# A minibinder and its interface with UPF0122 protein CJ205_06865

The starting design is a helical minibinder of 77 residues that rests mainly its third and fourth helices against the target, UPF0122 protein CJ205_06865 from Dolosicoccus paucivorans.

Target sequence: MKDSEVASVSLEKMVRLNQLYSFYASLLTDRQREIFRMYYAEDFSLGEIAETIGISRQGVRDSLKRSEEALEHYETHLQLSKRRSRRQMILSDMEDLITDDSPLYPLIKQLHQMDVE

Starting design: MKKEEVEELVRELRKLLKKYKSPELRRMFERQLERAKGKPSEEVIHTLKVGIEAIKQGGFTAAVASIFLRRFRRLLA

This is the structural model for those sequences.
Amino acid sequence: MKDSEVASVSLEKMVRLNQLYSFYASLLTDRQREIFRMYYAEDFSLGEIAETIGISRQGVRDSLKRSEEALEHYETHLQLSKRRSRRQMILSDMEDLITDDSPLYPLIKQLHQMDVE
Amino acid sequence: MKKEEVEELVRELRKLLKKYKSPELRRMFERQLERAKGKPSEEVIHTLKVGIEAIKQGGFTAAVASIFLRRFRRLLA
């Protein structure tokens, strides 16, 4: 069972790190990606990951910390997540100006989908 | 009041979920959103607000959606 943490900070951190991971996962090692997904996406506890991977709980925690620091470092310099958020705000504003049967609607939806992928 | 705020946030989240092409995840959320209206709390309000922001930021993948579904199951148990 995943340890209960302060929900508000933990939830926001989990969401943010998953968002950064969507941009920068290929810059992590295969082992880092595996451990990251188990903890932040699949809700495995540190103990469950340690048993599955075959390392100590501290080793899992260290790998997660290094991955988190790397993801934040890449975002500080590349800002892909921040830029996506800005694009989504603009697209949402444009969508609010039209109706669902506007010829622009499918183009706006395509642009939304590009960022989701 | 918390109940009214939860209902307003649920309406906003439903509107945003319609922007996604994953009808299965929308249906899974619908059950939790109805439950949340019956159990208003600060924790439910916060979870809804973080979810709304995550969708607006364009990173609402299946993994992120699963985080919220698990959180709602815990809060609404």

Binder residues T47, V50, V64, I67 and F68 cover a nonpolar patch formed by target L11, M14 and V15. Around it, binder H46, Q57 and the G58 backbone hydrogen-bond to target E12, Q19 and R84, respectively, while binder K19 and R70 form salt bridges with target E95 and D43.

All structures here are computer models, and the effects on binding are predicted from them, not measured. Each step makes one or more swaps in the parent, the best design so far, and is compared with it. Residues belong to the binder unless marked as the target's.

## The face of helices 3 and 4

What does A63N do in helix 4?

Prediction: It scores above the starting design and becomes the parent. Alanine only grazes target N18, whereas asparagine hydrogen-bonds to it and rests against target N18 and A41. The amide probably supplies a polar partner that a methyl group cannot. Elsewhere, Y20 meets target V116, while K19 loses target E95 and R71 loses its packing against target L11.

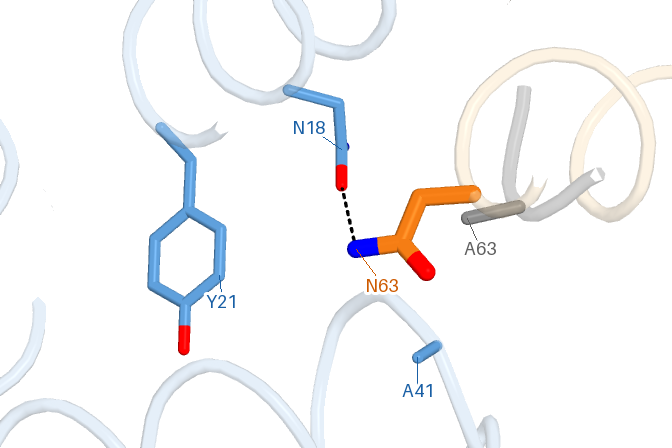
A63N beside target N18, Y21 and A41, with the old side chain gray, the new one orange and target residues blue. Dashes in these pictures mark polar contacts in a single prediction; some don't hold up in repeat predictions, and the text doesn't count them.

How does K21E+T47V+F68G fare?

Prediction: It ranks far worse, and the parent stays. No reliable bound arrangement emerges. In the parent, K21 has no steady contact, T47 touches target L11, and F68 covers target L11 and V15. Removing that ring may strip the nonpolar patch, though no swap is tested alone.

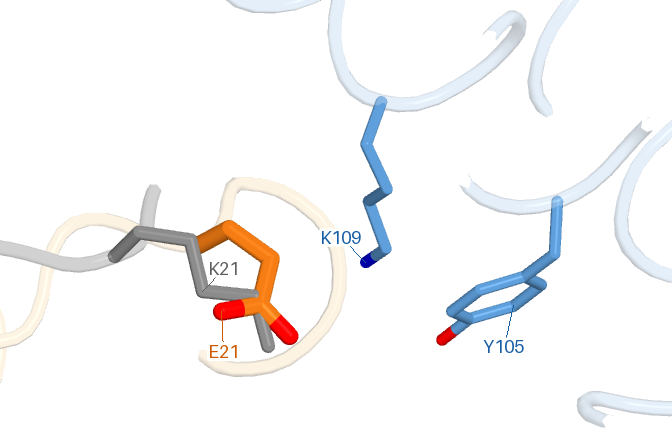
K21E with target Y105 and K109.

What follows from Y20V+A54G+G58S?

Prediction: The trio scores far below the parent and cannot be placed with confidence. Beforehand, Y20 lies against target V116, A54 skims target V15 and Q19, and the G58 backbone bonds to target R84. Adding a glycine to helix 3 and removing one from the next loop could disturb the backbone's shape.

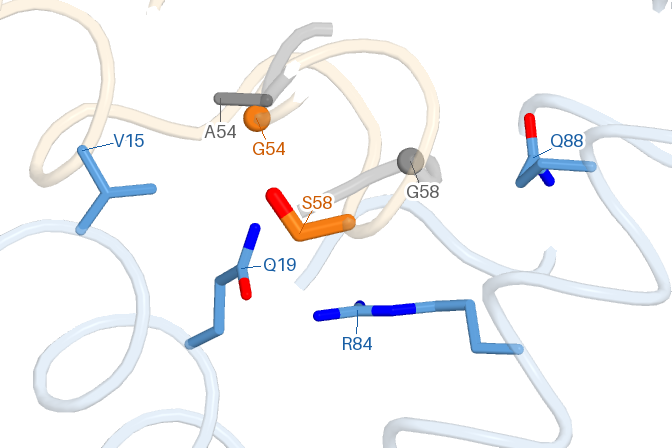
G58S and A54G with target V15, Q19, R84 and Q88.

What about Q57L+V64Y+I67H?

Prediction: This step is predicted to diminish binding greatly, leaving the binder's position uncertain. Leucine cannot make the Q57 hydrogen bond to target Q19. V64 and I67 sit against target V15 and M14, respectively, and both touch target N18, so bulkier or more polar rings may fit poorly.

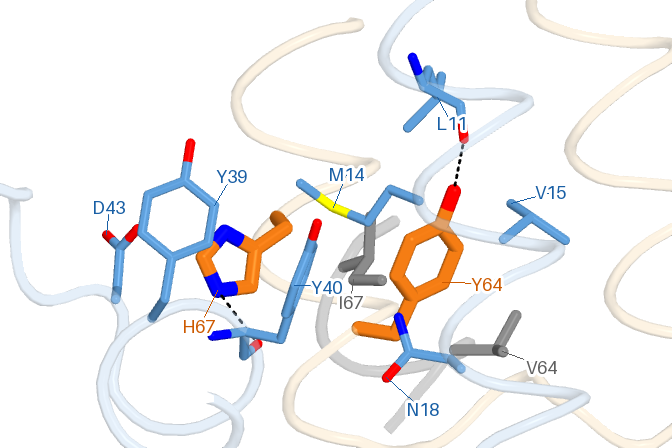
I67H and V64Y with target residues including M14, V15 and N18.

How does Q57N+R70F compare?

Prediction: It ranks far worse, with no dependable model of the complex. Asparagine shortens the side chain that reaches target Q19. Phenylalanine can reproduce neither the R70 salt bridge to target D43 nor its hydrogen bond to the target Y40 backbone. Either change could matter.

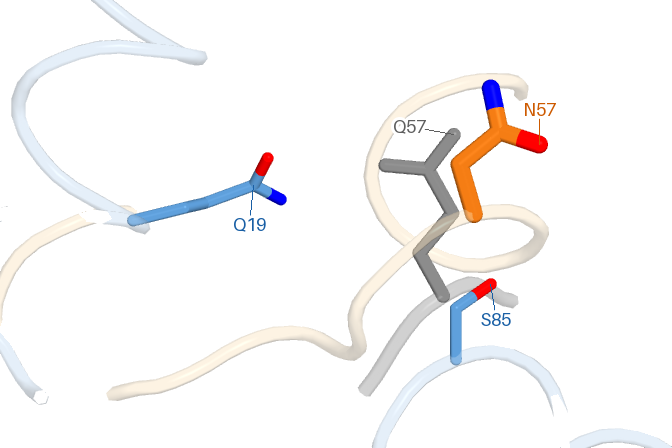
Q57N with target Q19 and S85.

What happens with V50D in helix 3?

Prediction: This swap alone scores far below the parent, and the binder finds no convincing placement. Valine nestles against target L11 and E12. Aspartate probably suffers from putting a negative charge beside both a leucine and another acid.

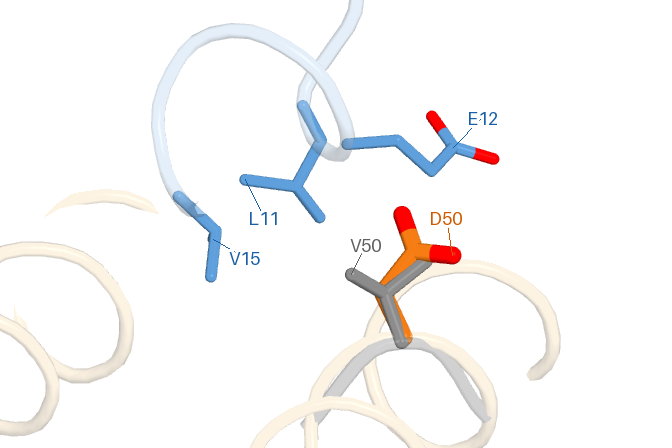
V50D laid onto the parent's pose, with target L11, E12 and V15.

Where does A54K+R70N rank?

Prediction: It ranks far worse, and its contacts cannot be read reliably. Lysine may crowd the spot where alanine just reaches target V15 and Q19, while the short, neutral asparagine cannot keep a salt bridge with target D43. The parent still carries only A63N.

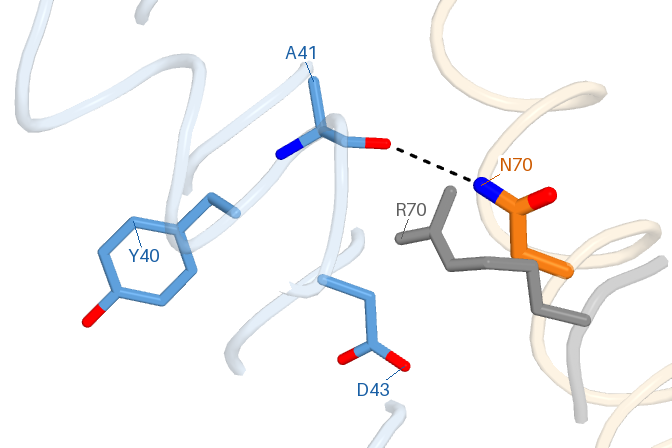
R70N with target Y40, A41 and D43.

## The connecting loop and its flanking helices

What does Q57F do at the end of helix 3?

Prediction: It is predicted to diminish binding and is dropped. Glutamine bonds to target Q19 and leans on target S85, whereas the ring meets target M89 instead. Although R71 regains target L11, the exchange suggests that this partly polar site suits glutamine better.

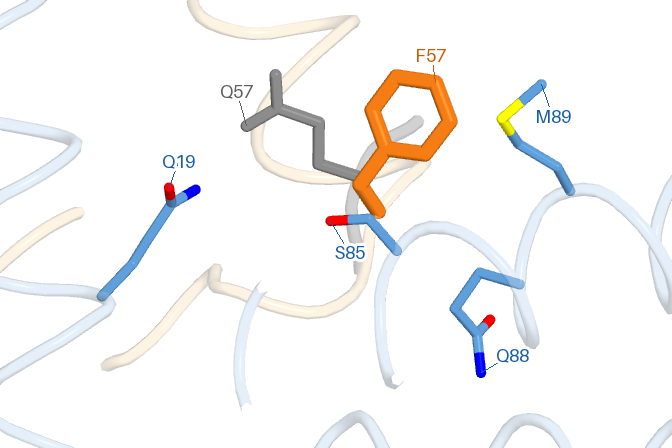
Q57F with target Q19, S85, Q88 and M89.

And T61N, within the loop?

Prediction: It ranks better and is carried forward. Threonine brushes target S22, and asparagine only brushes target N18 and S22, so the benefit may be indirect. The G59 backbone gains a hydrogen bond to target Q19, and K19 recovers its salt bridge with target E95. Meanwhile, Q57 and N63 lose their hydrogen bonds, and V64 parts from target N18.

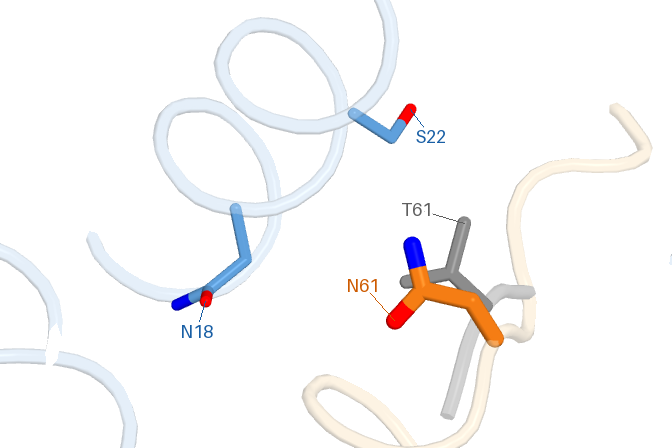
T61N with target N18 and S22.

What comes of Q57T+N63F?

Prediction: The pair scores below the new parent. Threonine keeps the contact with target S85. Phenylalanine settles on target A41, where asparagine lightly touches target N18 and A41. These contacts do not clearly explain the decline.

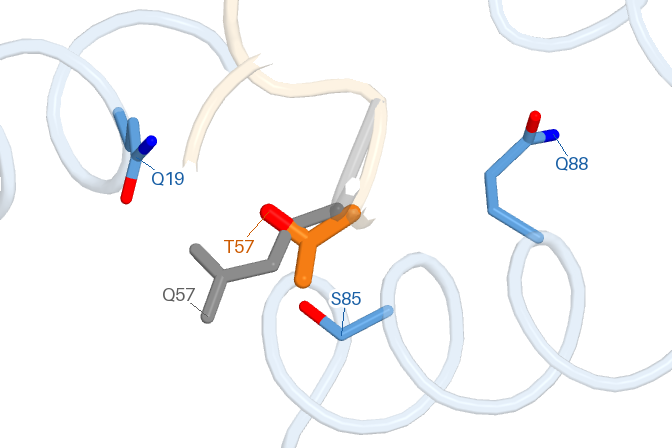
Q57T with target Q19, S85 and Q88.

How does Q57E+R71F+L75I perform?

Prediction: It ranks worse and is set aside. Glutamate still meets target S85, phenylalanine extends position 71 from target L11 to M14 as well, and position 75 has no steady contact either way. K21 picks up target Q113 and N63 bonds to target N18, but R70 loses a bond to the target A41 backbone. Added contacts alone do not ensure a better ranking.

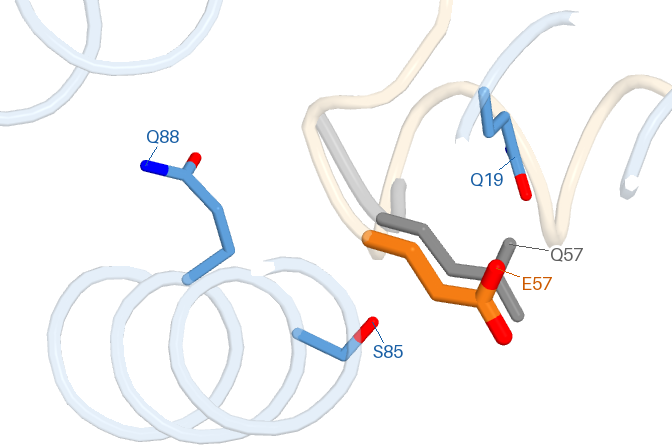
Q57E with target Q19, S85 and Q88.

What is the effect of K56R+R71H?

Prediction: The pair is predicted to boost binding, and both swaps join the parent. Position 56 still grazes target Q88, and histidine rests on target L11 as arginine does. N61 and N63 gain hydrogen bonds to target N18, the former to its backbone, while R70 loses its bond to the target A41 backbone. The new bonds may account for the gain, but neither swap can be singled out.

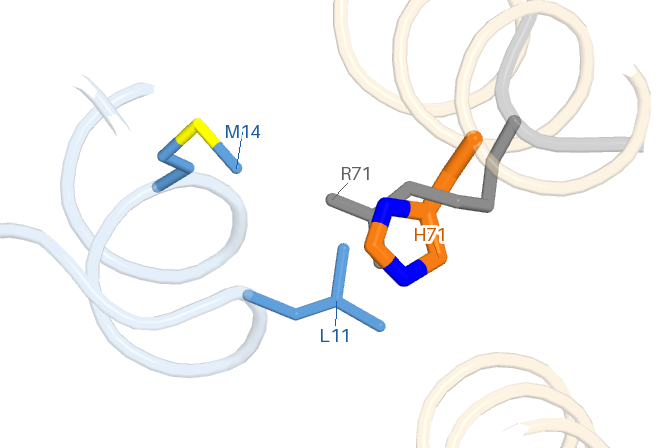
R71H with target L11 and M14.

## Helix 2, outside the contact surface

What does R31E change?

Prediction: It scores far below the parent. Neither side chain steadily contacts the target, so contacts offer no explanation. Reversing the charge might affect the binder's fold or its longer-range electrostatics.

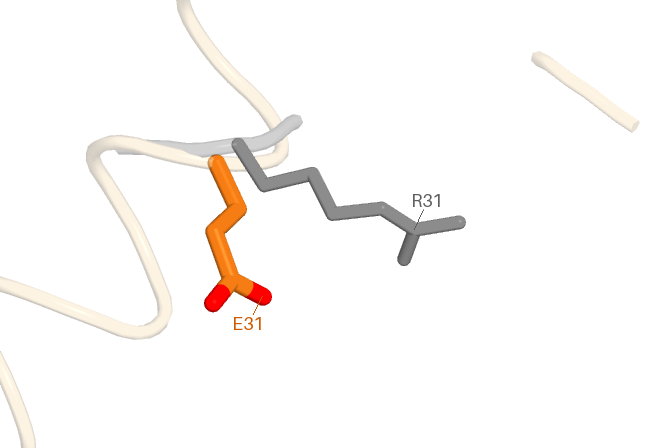
R31E, with no target residue close enough to draw.

What does M28R+F29L+R35E change?

Prediction: This design scores above the parent and replaces it. None of these positions holds a steady target contact before or after, and F68 loses its contact with target V15. The contacts leave the gain unexplained, though an adjustment within the binder is possible.

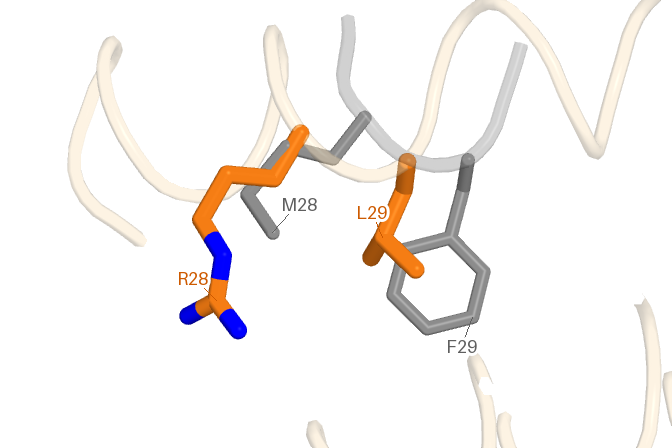
M28R and F29L, with no target residue close enough to draw.

## The nonpolar patch and its rim

How does V50K+R74Y turn out?

Prediction: It ranks far worse. Lysine trades valine's packing against target L11 and E12 for a salt bridge to that glutamate, and position 74 remains without a steady partner. V64 gains target N18, and F68 gains target L11 and V15. Together with V50D, this suggests that position 50 prefers nonpolar packing to either charge, although R74Y may contribute.

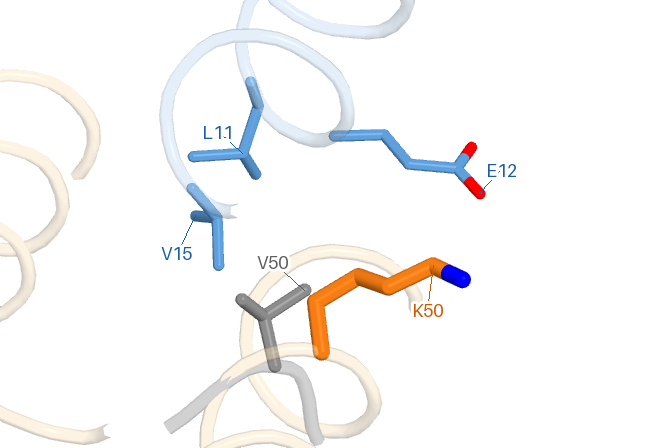
V50K with target L11, E12 and V15.

What results from N61D+N63L+I67M?

Prediction: These swaps are predicted to diminish binding sharply. N61 bonds to target E117 and the target N18 backbone, whereas aspartate merely skims target S22. Leucine adds target Y21 but gives up the N63 hydrogen bond, and methionine keeps target M14 while exchanging target N18 for V15. V64 shifts off target V15, and R70 loses its salt bridge. The lost polar links plausibly outweigh the new packing.

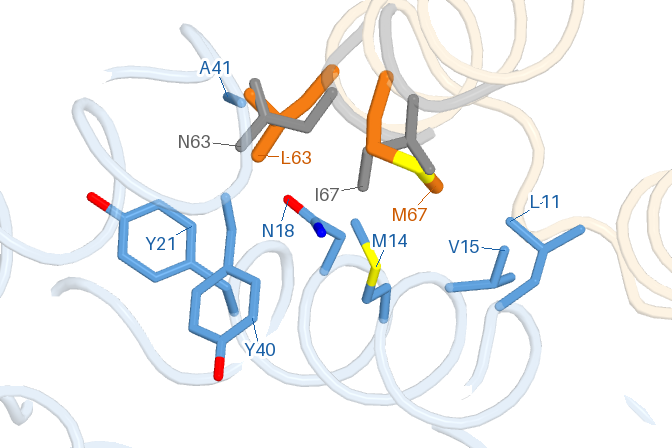
I67M and N63L with target residues including M14, V15, N18, Y21 and A41.

Where does G59Y+V64I land?

Prediction: It scores far below the parent, without a trustworthy bound arrangement. In the parent, the G59 backbone bonds to target Q19 and V64 sits on target V15. Both swaps add bulk where there may be little room.

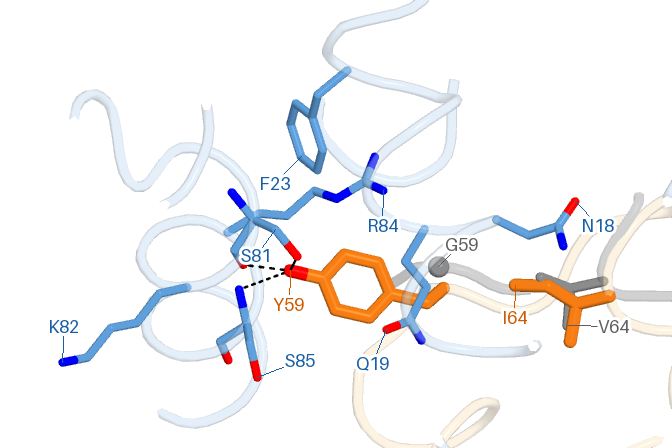
G59Y and V64I with target residues including N18, Q19, F23 and R84.

What about F60L+V64A?

Prediction: It ranks far worse, and how it would sit is unresolved. F60 scarcely reaches target E117 but might support the loop, while alanine offers target V15 less surface than valine does. Their effects cannot be separated.

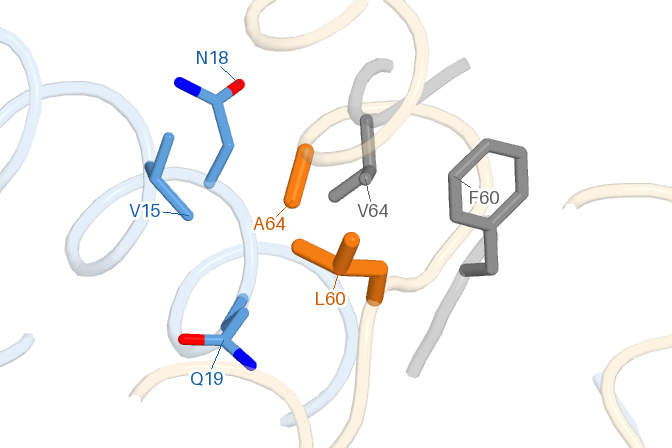
V64A and F60L with target V15, N18 and Q19.

## The whole interface

The best design overall carries M28R+F29L+R35E+K56R+T61N+N63 in place of alanine+R71H, that is, the swaps from the steps A63N, T61N, K56R+R71H and M28R+F29L+R35E. It ranks far better than the start, and its interface is modelled with confidence.

Final design: MKKEEVEELVRELRKLLKKYKSPELRRRLERQLEEAKGKPSEEVIHTLKVGIEAIRQGGFNANVASIFLRHFRRLLA

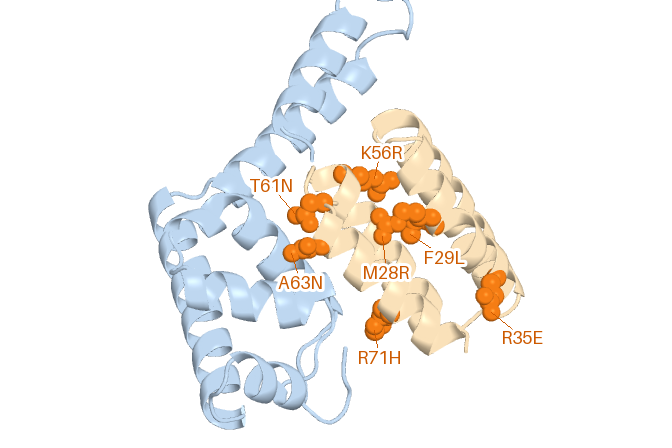
The final complex, with the target pale blue, the binder pale orange and side chains that differ from the start as orange spheres.

What does this target want from a binder?

The predictions favor compact, largely nonpolar cover for target L11, M14 and V15, supplied by T47, V50, V64 and I67, with H71 alongside. Around it they favor polar partners: asparagines at 61 and 63 near target N18, each supported by a single swap, and glutamine over phenylalanine at 57. The best model also pairs R70 with target D43, H46 with target E12 and K19 with target E95, while the backbones of G58 and G59 bond to target R84 and Q19.

The predictions argue against charge at 50 and against glutamate at 31, even though the latter makes no steady contact. With less certainty, because the swaps come in groups, they also disfavor resizing V64, removing the F68 ring, replacing R70 or the loop glycines, and trading the N63 amide for a nonpolar side chain.